# Minibinder mutations against a RelE/StbE toxin

How do you cover a surface where arginines and a lysine sit right beside tyrosines and aliphatic side chains? Charged groups need water or a polar partner, while the rings and hydrocarbon next to them can gain from being buried. That is the problem posed by this site on a type II toxin-antitoxin mRNA interferase toxin of the RelE/StbE family, from the Parcubacteria group. All structures and binding effects described here are computed, with none measured.

The target sequence, possibly a single domain of the protein: MLYRSSRFRRQWKRLSVRIRDEATARLEMLVRSEYDPLLNNHALSGKYAEYRSINVTNDFRIAYRRVPDGFYLIAVGTHSELYK

The starting minibinder, 94 residues long: GYKKVEVNKNVTLFPKNDIFVIIDLEFAFTFDGDEPDVEIDINVEVYRDGSVEIDIFAENESGKVSKEEIEKFEKESLKVAKEAIKEILELLAQ

The two are predicted to dock like this:
Amino acid sequence: MLYRSSRFRRQWKRLSVRIRDEATARLEMLVRSEYDPLLNNHALSGKYAEYRSINVTNDFRIAYRRVPDGFYLIAVGTHSELYK
Amino acid sequence: GYKKVEVNKNVTLFPKNDIFVIIDLEFAFTFDGDEPDVEIDINVEVYRDGSVEIDIFAENESGKVSKEEIEKFEKESLKVAKEAIKEILELLAQ
Repeated sequence: MLYRSSRFRRQWKRLSVRIRDEATARLEMLVRSEYDPLLNNHALSGKYAEYRSINVTNDFRIAYRRVPDGFYLIAVGTHSELYK
Repeated sequence: GYKKVEVNKNVTLFPKNDIFVIIDLEFAFTFDGDEPDVEIDINVEVYRDGSVEIDIFAENESGKVSKEEIEKFEKESLKVAKEAIKEILELLAQ
């Protein structure tokens, strides 16, 4: 199950079609195998210690956290947009 | 001021997790056009031990709004969010 924050939904609408298609493929991967090496999945730190990051493309990331029956997607964007 | 403010609320319950509820609020402030000038997202995570985590993200959509005005809208939005949190927690305590 994928839950999406309002921040994520707004950022998603701004993605180009190409990036949105790539993000969709990565989310399908996340659901099948959370720690698939192709995702480059890693924990975040500081105030985001409960969140993890996966790669979409070179610049784009999805930040998420685990919930009982799936994942809560908090943000999508470039590295600088997410972690400022 | 602003001509219009729109507020969207989304509540997700997690009965079997250390997170009890996530409350997601979106505020859209429109000054004089048909499109929002400022959008503010407030994500609230309420844990079963009673602790609360709040994250605020603001977007200056039009670029017309000063940093000081953004901070005022954040504070206004947070006041509304705190009332919504209180109401939701009161309902869940019934």

Each trial mutates the incumbent, meaning the best design so far, and is compared with it. All mutations are in the binder.

## Trial 1: E39Y

E39Y raises predicted affinity and becomes part of the incumbent. On strand 3, Glu39 lies against target Arg10 and forms salt bridges with it and Arg14. Tyr39 gives up the bridges but still rests on Arg10, and a broad ring may suit arginine's flat guanidinium group. Other contacts shift too: target Tyr51 trades its hydrogen bond from binder Glu45 to Asp55, so the benefit need not be purely local.

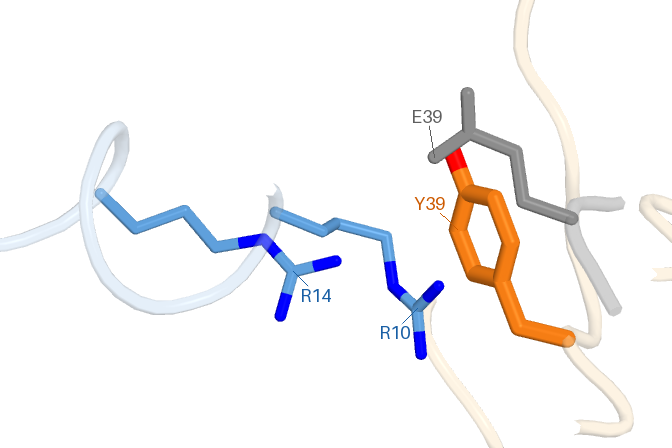
E39Y, with the old side chain in gray, the new one in orange, and target Arg10 and Arg14 in blue. Each close-up shows one of several predicted models, with close polar atoms joined by dashes; a bond that most other predictions lack is treated as absent in the text.

## Trial 2: I22N and Y39D

With I22N and Y39D, predicted affinity is far lower, and the incumbent stands. Ile22, on strand 2, normally meets target Tyr72, while Tyr39 covers target Arg10. The variant cannot be placed reliably on the target, so its contacts are unknown. Replacing two packing side chains with small polar ones is a plausible cause, but neither mutation can be blamed individually.

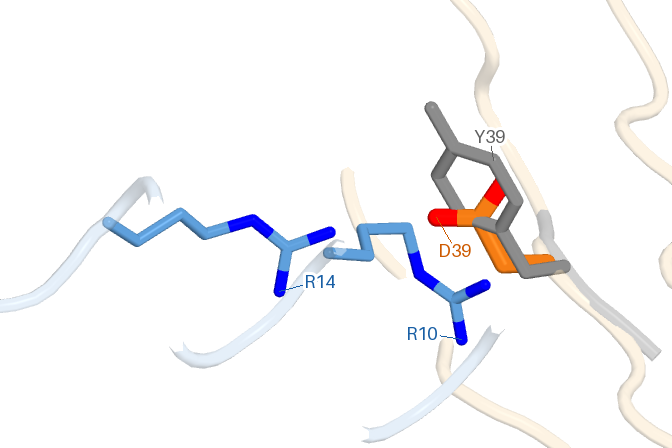
Y39D near target Arg10 and Arg14, with the variant superimposed on the earlier design's pose.

## Trial 3: F57Y

F57Y is computed to be strongly favorable and is carried forward. From strand 4, Phe57 touches target Arg7, Lys47, Tyr48 and Ile74. Tyr57 keeps only Arg7, while binder Ile19 picks up target Pro68. The added hydroxyl has no evident hydrogen-bond partner, and these contacts do not explain so large a gain.

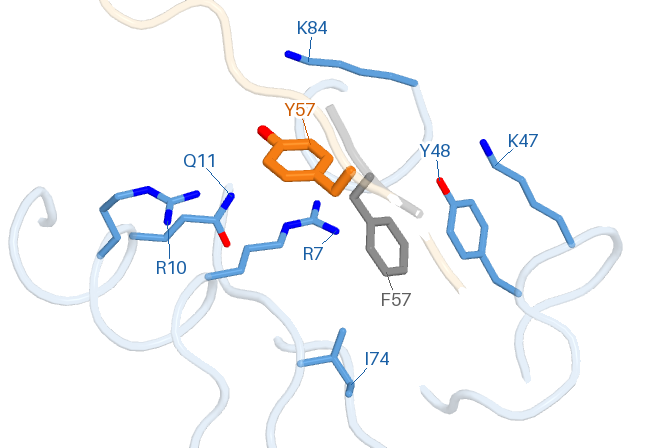
F57Y among target residues including Arg7, Lys47, Tyr48 and Ile74.

## Trial 4: N17G

N17G leaves predicted affinity about the same and is not adopted here. The loop residue Asn17 leans on target Pro68, which glycine only grazes, and binder Phe14 gains a contact with target Asp69. The asparagine side chain appears dispensable.

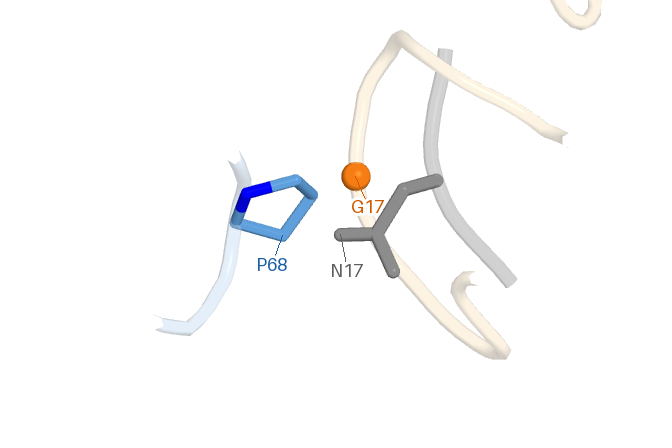
N17G beside target Pro68.

## Trial 5: N17G and N43I

Pairing N17G with N43I gives higher predicted affinity, and both enter the incumbent. Gly17 again largely lets go of target Pro68. On strand 3, Asn43 only skims target Tyr51, Tyr72 and Ile74, whereas Ile43 settles against Ile74. Binder Asp55 also comes to rest on target Tyr51, though binder Glu53 now sits near the like-charged target Glu50.

Since N17G alone is neutral, N43I is the likely source of the gain, presumably because a hydrocarbon side chain matches this nonpolar spot better than an amide does.

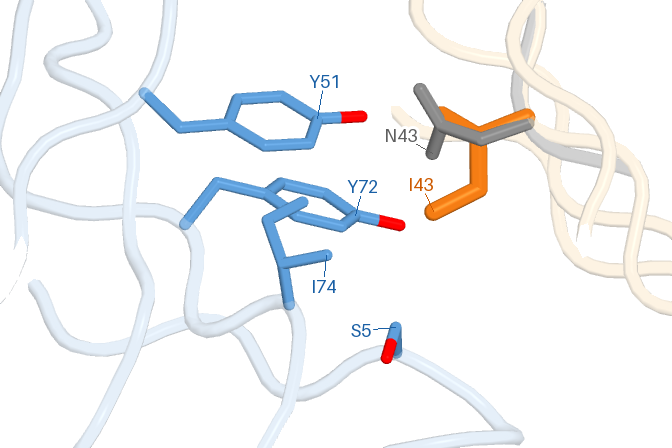
N43I facing target Ser5, Tyr51, Tyr72 and Ile74.

## Trial 6: I19W and I43N

The combination of I19W and I43N is computed to be unfavorable and is dropped. In its loop, Ile19 touches target Pro68, but the bulkier Trp19 finds no lasting partner. Asn43 loses the packing against target Ile74. That reversal could account for the decline, so the tryptophan's own effect remains uncertain.

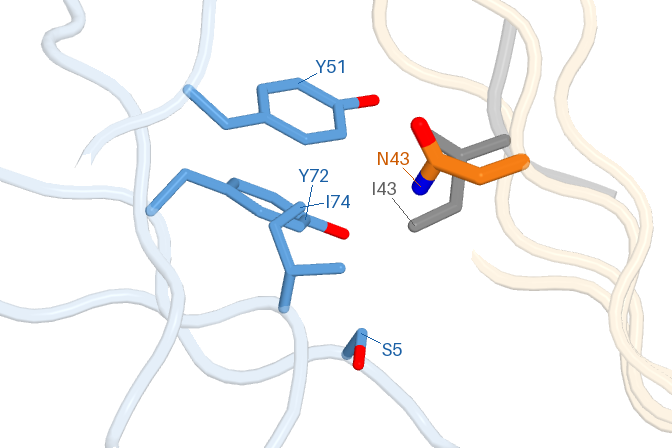
I43N with target Ser5, Tyr51, Tyr72 and Ile74.

## Trial 7: F14P

Predicted affinity is much lower with F14P, so Phe14 stays. Its ring reaches from strand 1 across target Tyr3, Val67, Pro68 and Asp69. Proline retains only Pro68, with binder Pro15 taking up Asp69. Proline also lacks the backbone NH used in strand pairing, so the penalty may reflect both lost nonpolar coverage and a disturbed strand.

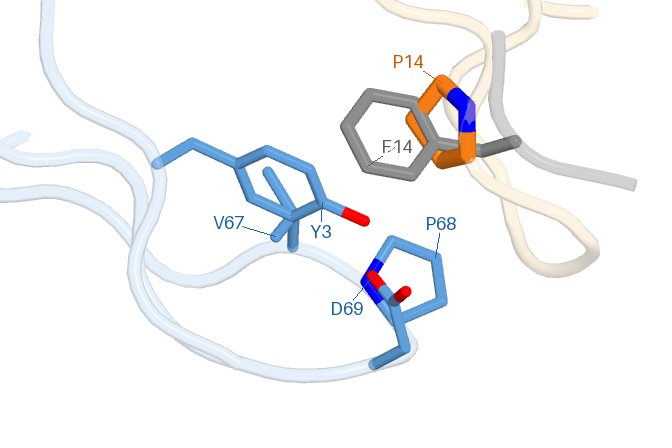
F14P against target Tyr3, Val67, Pro68 and Asp69.

## Trial 8: K16S and E61D

K16S and E61D together make no appreciable difference to predicted affinity, and neither is kept. Both are in loops. Position 16 hardly reaches target Pro68 as either lysine or serine, and Asp61 preserves the salt bridge that Glu61 makes with target Arg14. The interface chemistry is essentially unchanged.

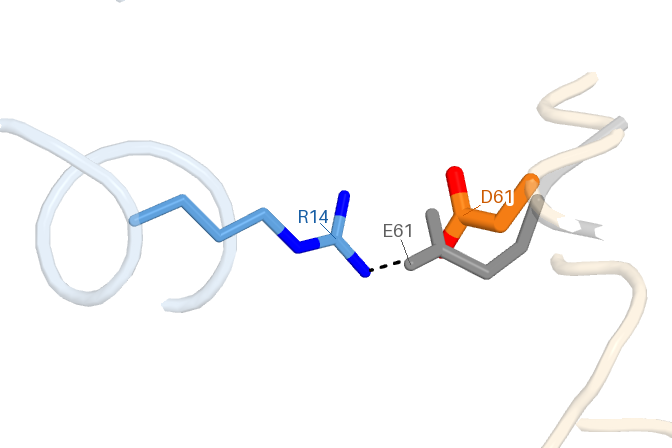
E61D next to target Arg14.

## Trial 9: I43Y and Y57W

I43Y with Y57W is computed to be roughly neutral, leaving the incumbent in place. Tyr43 extends the contact with target Ile74 to Tyr51 and Tyr72. Trp57 keeps target Arg7, adds Tyr48, Tyr51 and Ile74, and hydrogen-bonds to Tyr48. Meanwhile, binder Asp55 stops packing against target Tyr51. The larger rings touch more of the target for no net benefit, although one mutation could be masking the other.

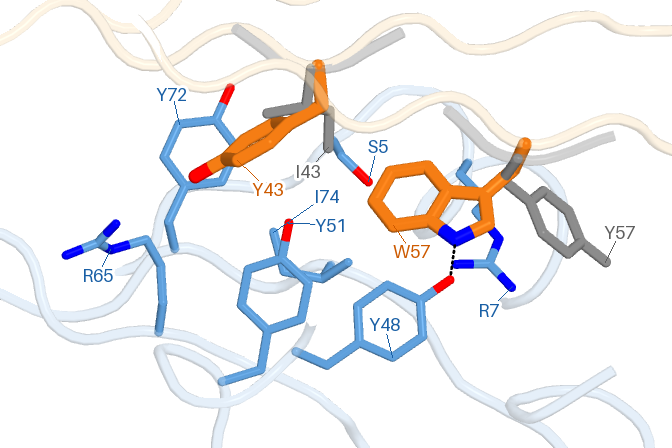
Y57W and I43Y among target residues including Arg7, Tyr48, Tyr51, Tyr72 and Ile74.

## Trial 10: E45V and Y57F

Predicted affinity is higher with E45V and Y57F, and this variant becomes the incumbent. On strand 3, Glu45 forms a salt bridge with target Arg65 but also lies near target Glu50. Val45 still packs against Arg65 without that repulsion, and binder Glu53 takes over the bridge. Phe57 regains target Lys47, Tyr48 and Ile74, and binder Ile19 adds target Val67.

Relieving the charge conflict is an attractive explanation, especially as Y57F undoes a strongly favorable mutation. Neither change is tested alone in this background, however, so the credit belongs to the pair.

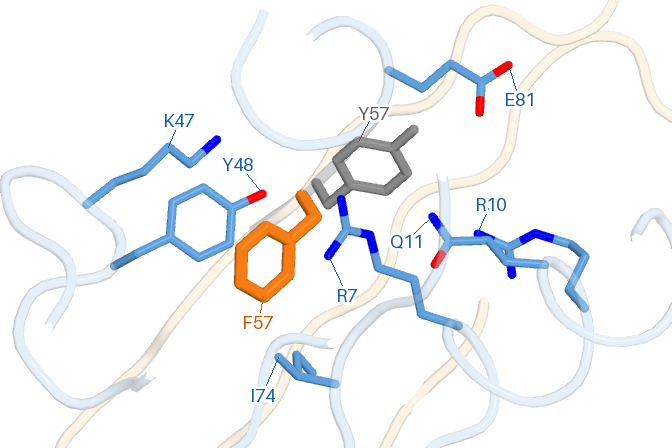
Y57F with nearby target residues including Arg7, Lys47, Tyr48 and Ile74.

## Trial 11: D41S

D41S has little effect on predicted affinity and is set aside. Asp41, on strand 3, contacts target Arg7 and forms a salt bridge with Arg10, while serine scarcely reaches either. Among other shifts, binder Asp55 gains a bridge to target Arg65, and the backbone of binder Ile56 hydrogen-bonds to target Tyr48. These may offset the loss.

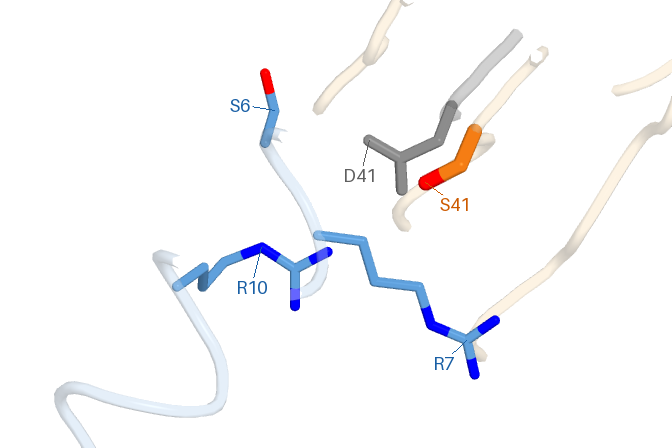
D41S near target Ser6, Arg7 and Arg10.

## Trial 12: E61D

On its own, E61D is computed to be neutral, and Glu61 remains. Either acid pairs with target Arg14. A loop facing a long, flexible arginine can probably absorb the loss of one methylene group.

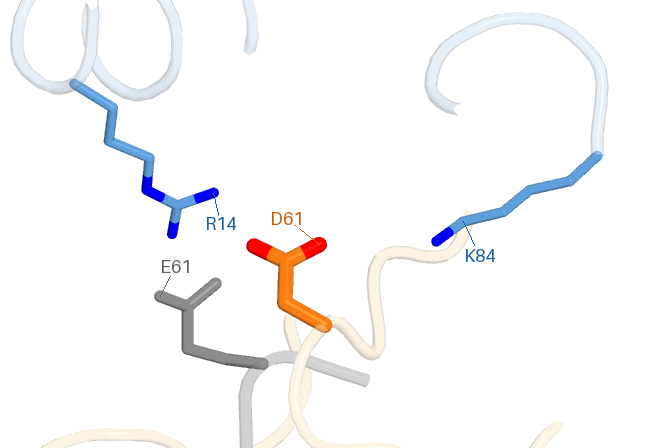
E61D with target Arg14 and Lys84.

## Trial 13: E59D

Predicted affinity holds about level with E59D, which is not retained. Glu59, on strand 4, bridges to target Arg10 and Arg14, whereas Asp59 pairs with Arg7 and Arg10. The arginine-rich helix seems to offer alternative partners to acids of different reach.

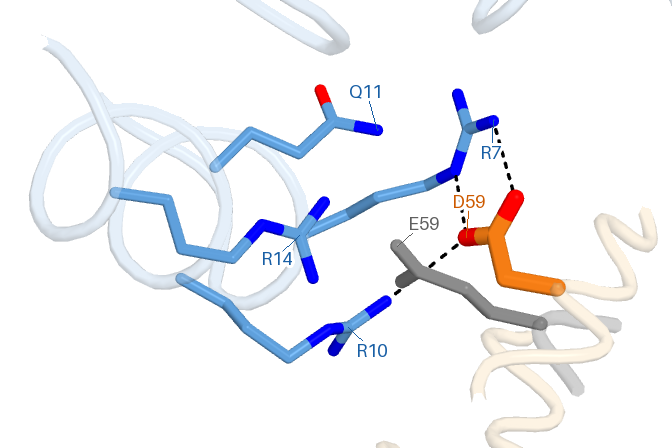
E59D alongside target Arg7, Arg10, Gln11 and Arg14.

## Trial 14: I43V

I43V roughly matches the incumbent in predicted affinity and does not replace it. Valine packs against target Ile74 just as isoleucine does. Both are nonpolar, beta-branched and well suited to a strand, so the extra carbon appears unnecessary.

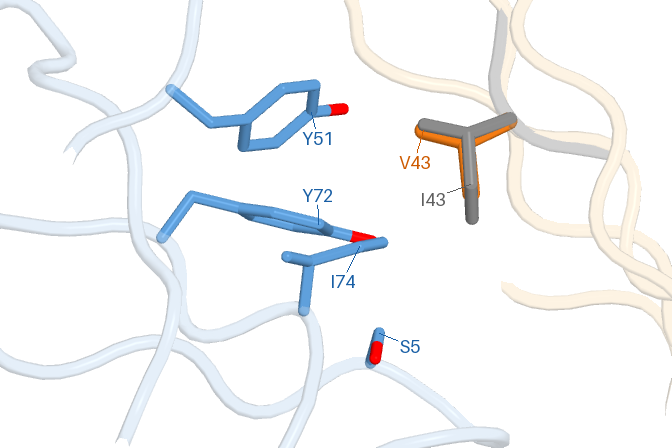
I43V opposite target Ser5, Tyr51, Tyr72 and Ile74.

## Trial 15: I43S and E61D

I43S plus E61D lowers predicted affinity, and both are discarded. Ser43 loses target Ile74 and merely brushes Tyr51, while binder Asn10 loses its hydrogen bond to target Ser6. Asp61 keeps the bridge to target Arg14. Because E61D alone is neutral, serine is the likely cause, consistent with small polar side chains being a poor match at position 43.

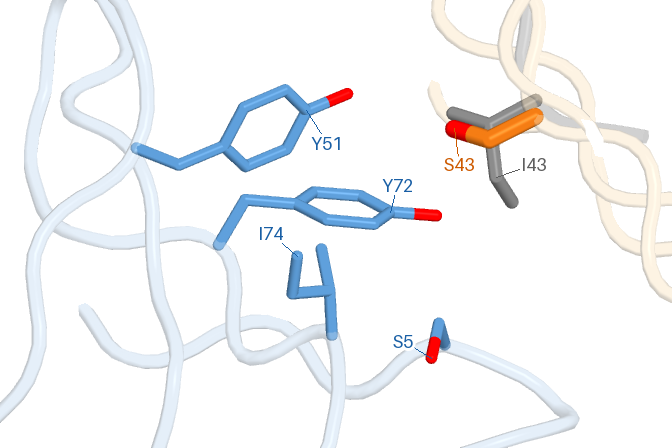
I43S near target Ser5, Tyr51, Tyr72 and Ile74.

## Trial 16: F57Q

F57Q brings no clear change in predicted affinity, so Phe57 is retained. Glutamine keeps target Arg7 but gives up Lys47, Tyr48 and Ile74, and binder Ile43 also slips off Ile74. An aromatic ring is apparently not required here. The contacts do not explain why these losses cost so little, and they caution against attributing the value of Ile43 to one contact.

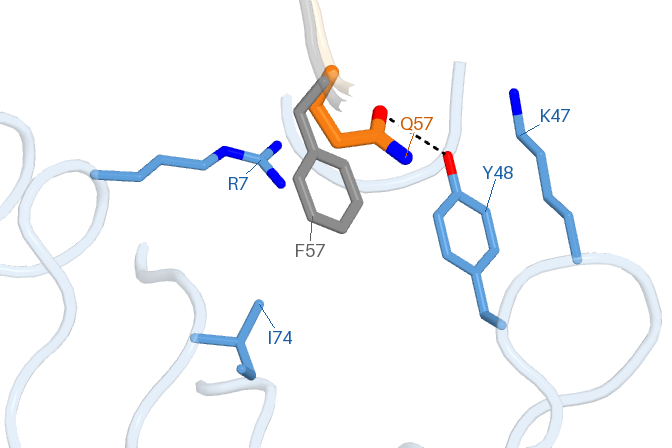
F57Q with target Arg7, Lys47, Tyr48 and Ile74.

## Trial 17: E26Q

With E26Q, predicted affinity is essentially unchanged, and the incumbent stays. Glu26, on strand 2, touches target Ser6 and forms a salt bridge with Arg10. Glutamine keeps the Ser6 contact without the charge. The bridge may be redundant, since binder Asp41 and Glu59 also pair with that arginine.

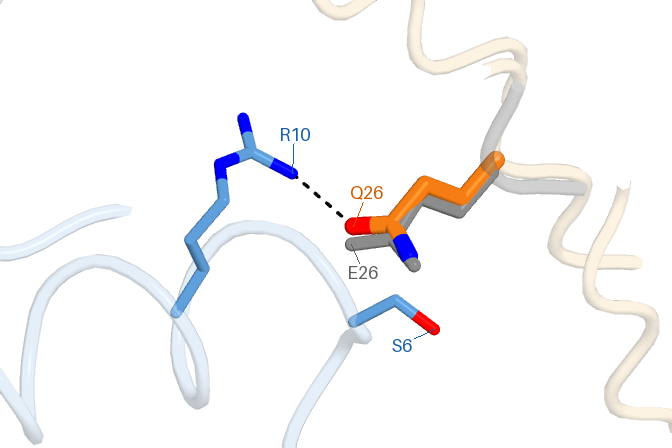
E26Q beside target Ser6 and Arg10.

## Trial 18: E53D

E53D is computed to be neither favorable nor unfavorable and is not taken up. On strand 4, Glu53 lies against target Glu50 and bridges to Arg65. The shorter Asp53 loses both the packing and the bridge while staying near Glu50's negative charge. An ion pair in such mixed surroundings may be worth little overall.

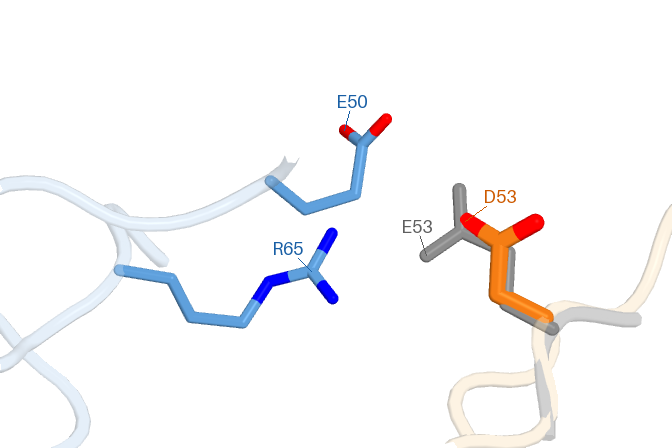
E53D with target Glu50 and Arg65.

## The resulting design

The best design overall is the incumbent from trial 10, with far higher predicted affinity than the start and a confidently modelled interface. It carries N17G, E39Y, N43I and E45V, and position 57 is back to its original phenylalanine.

Its sequence: GYKKVEVNKNVTLFPKGDIFVIIDLEFAFTFDGDEPDVYIDIIVVVYRDGSVEIDIFAENESGKVSKEEIEKFEKESLKVAKEAIKEILELLAQ

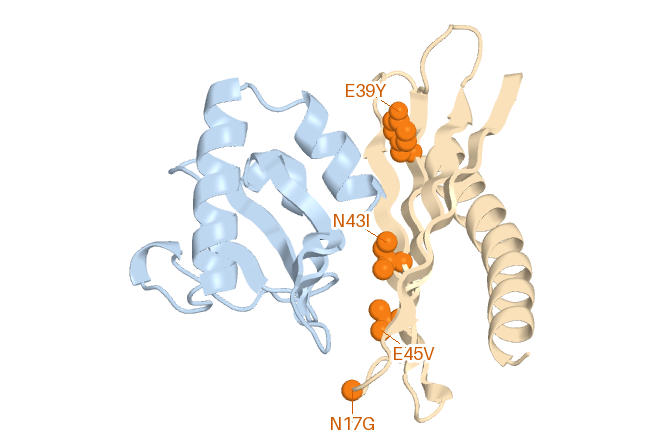
The final complex, with the target in pale blue, the binder in pale orange, and side chains that differ from the start as orange spheres.

## What this target wants from a binder

The predictions favor strands that present nonpolar side chains, with acids nearby to meet the arginines. Binder Phe14 covers target Tyr3, Val67 and Pro68, with Ile19 alongside, and binder Ile22 meets target Tyr72. Position 43 suits isoleucine or valine facing target Ile74. Against target Arg10, tyrosine is preferred to glutamate at position 39. Valine at 45 fits against target Arg65 without bringing a charge near Glu50, though its support comes from a paired mutation.

Position 57 is less settled. Every side chain tried there touches target Arg7, and tyrosine is strongly favored in one background, yet the best design has phenylalanine and tolerates glutamine.

Hydrogen bonds from binder Asp24, Tyr47 and Asp55 to target Ser6, Arg65 and Tyr51, respectively, add to the modelled interface but are not tested directly. The acids at 26, 41, 53, 59 and 61 each accept a modest change with little predicted effect.

The predictions argue against proline at 14, small polar residues at 43, and making positions 22 and 39 small and polar together. They also give no reason to assume that an extra salt bridge or a larger ring will improve a design.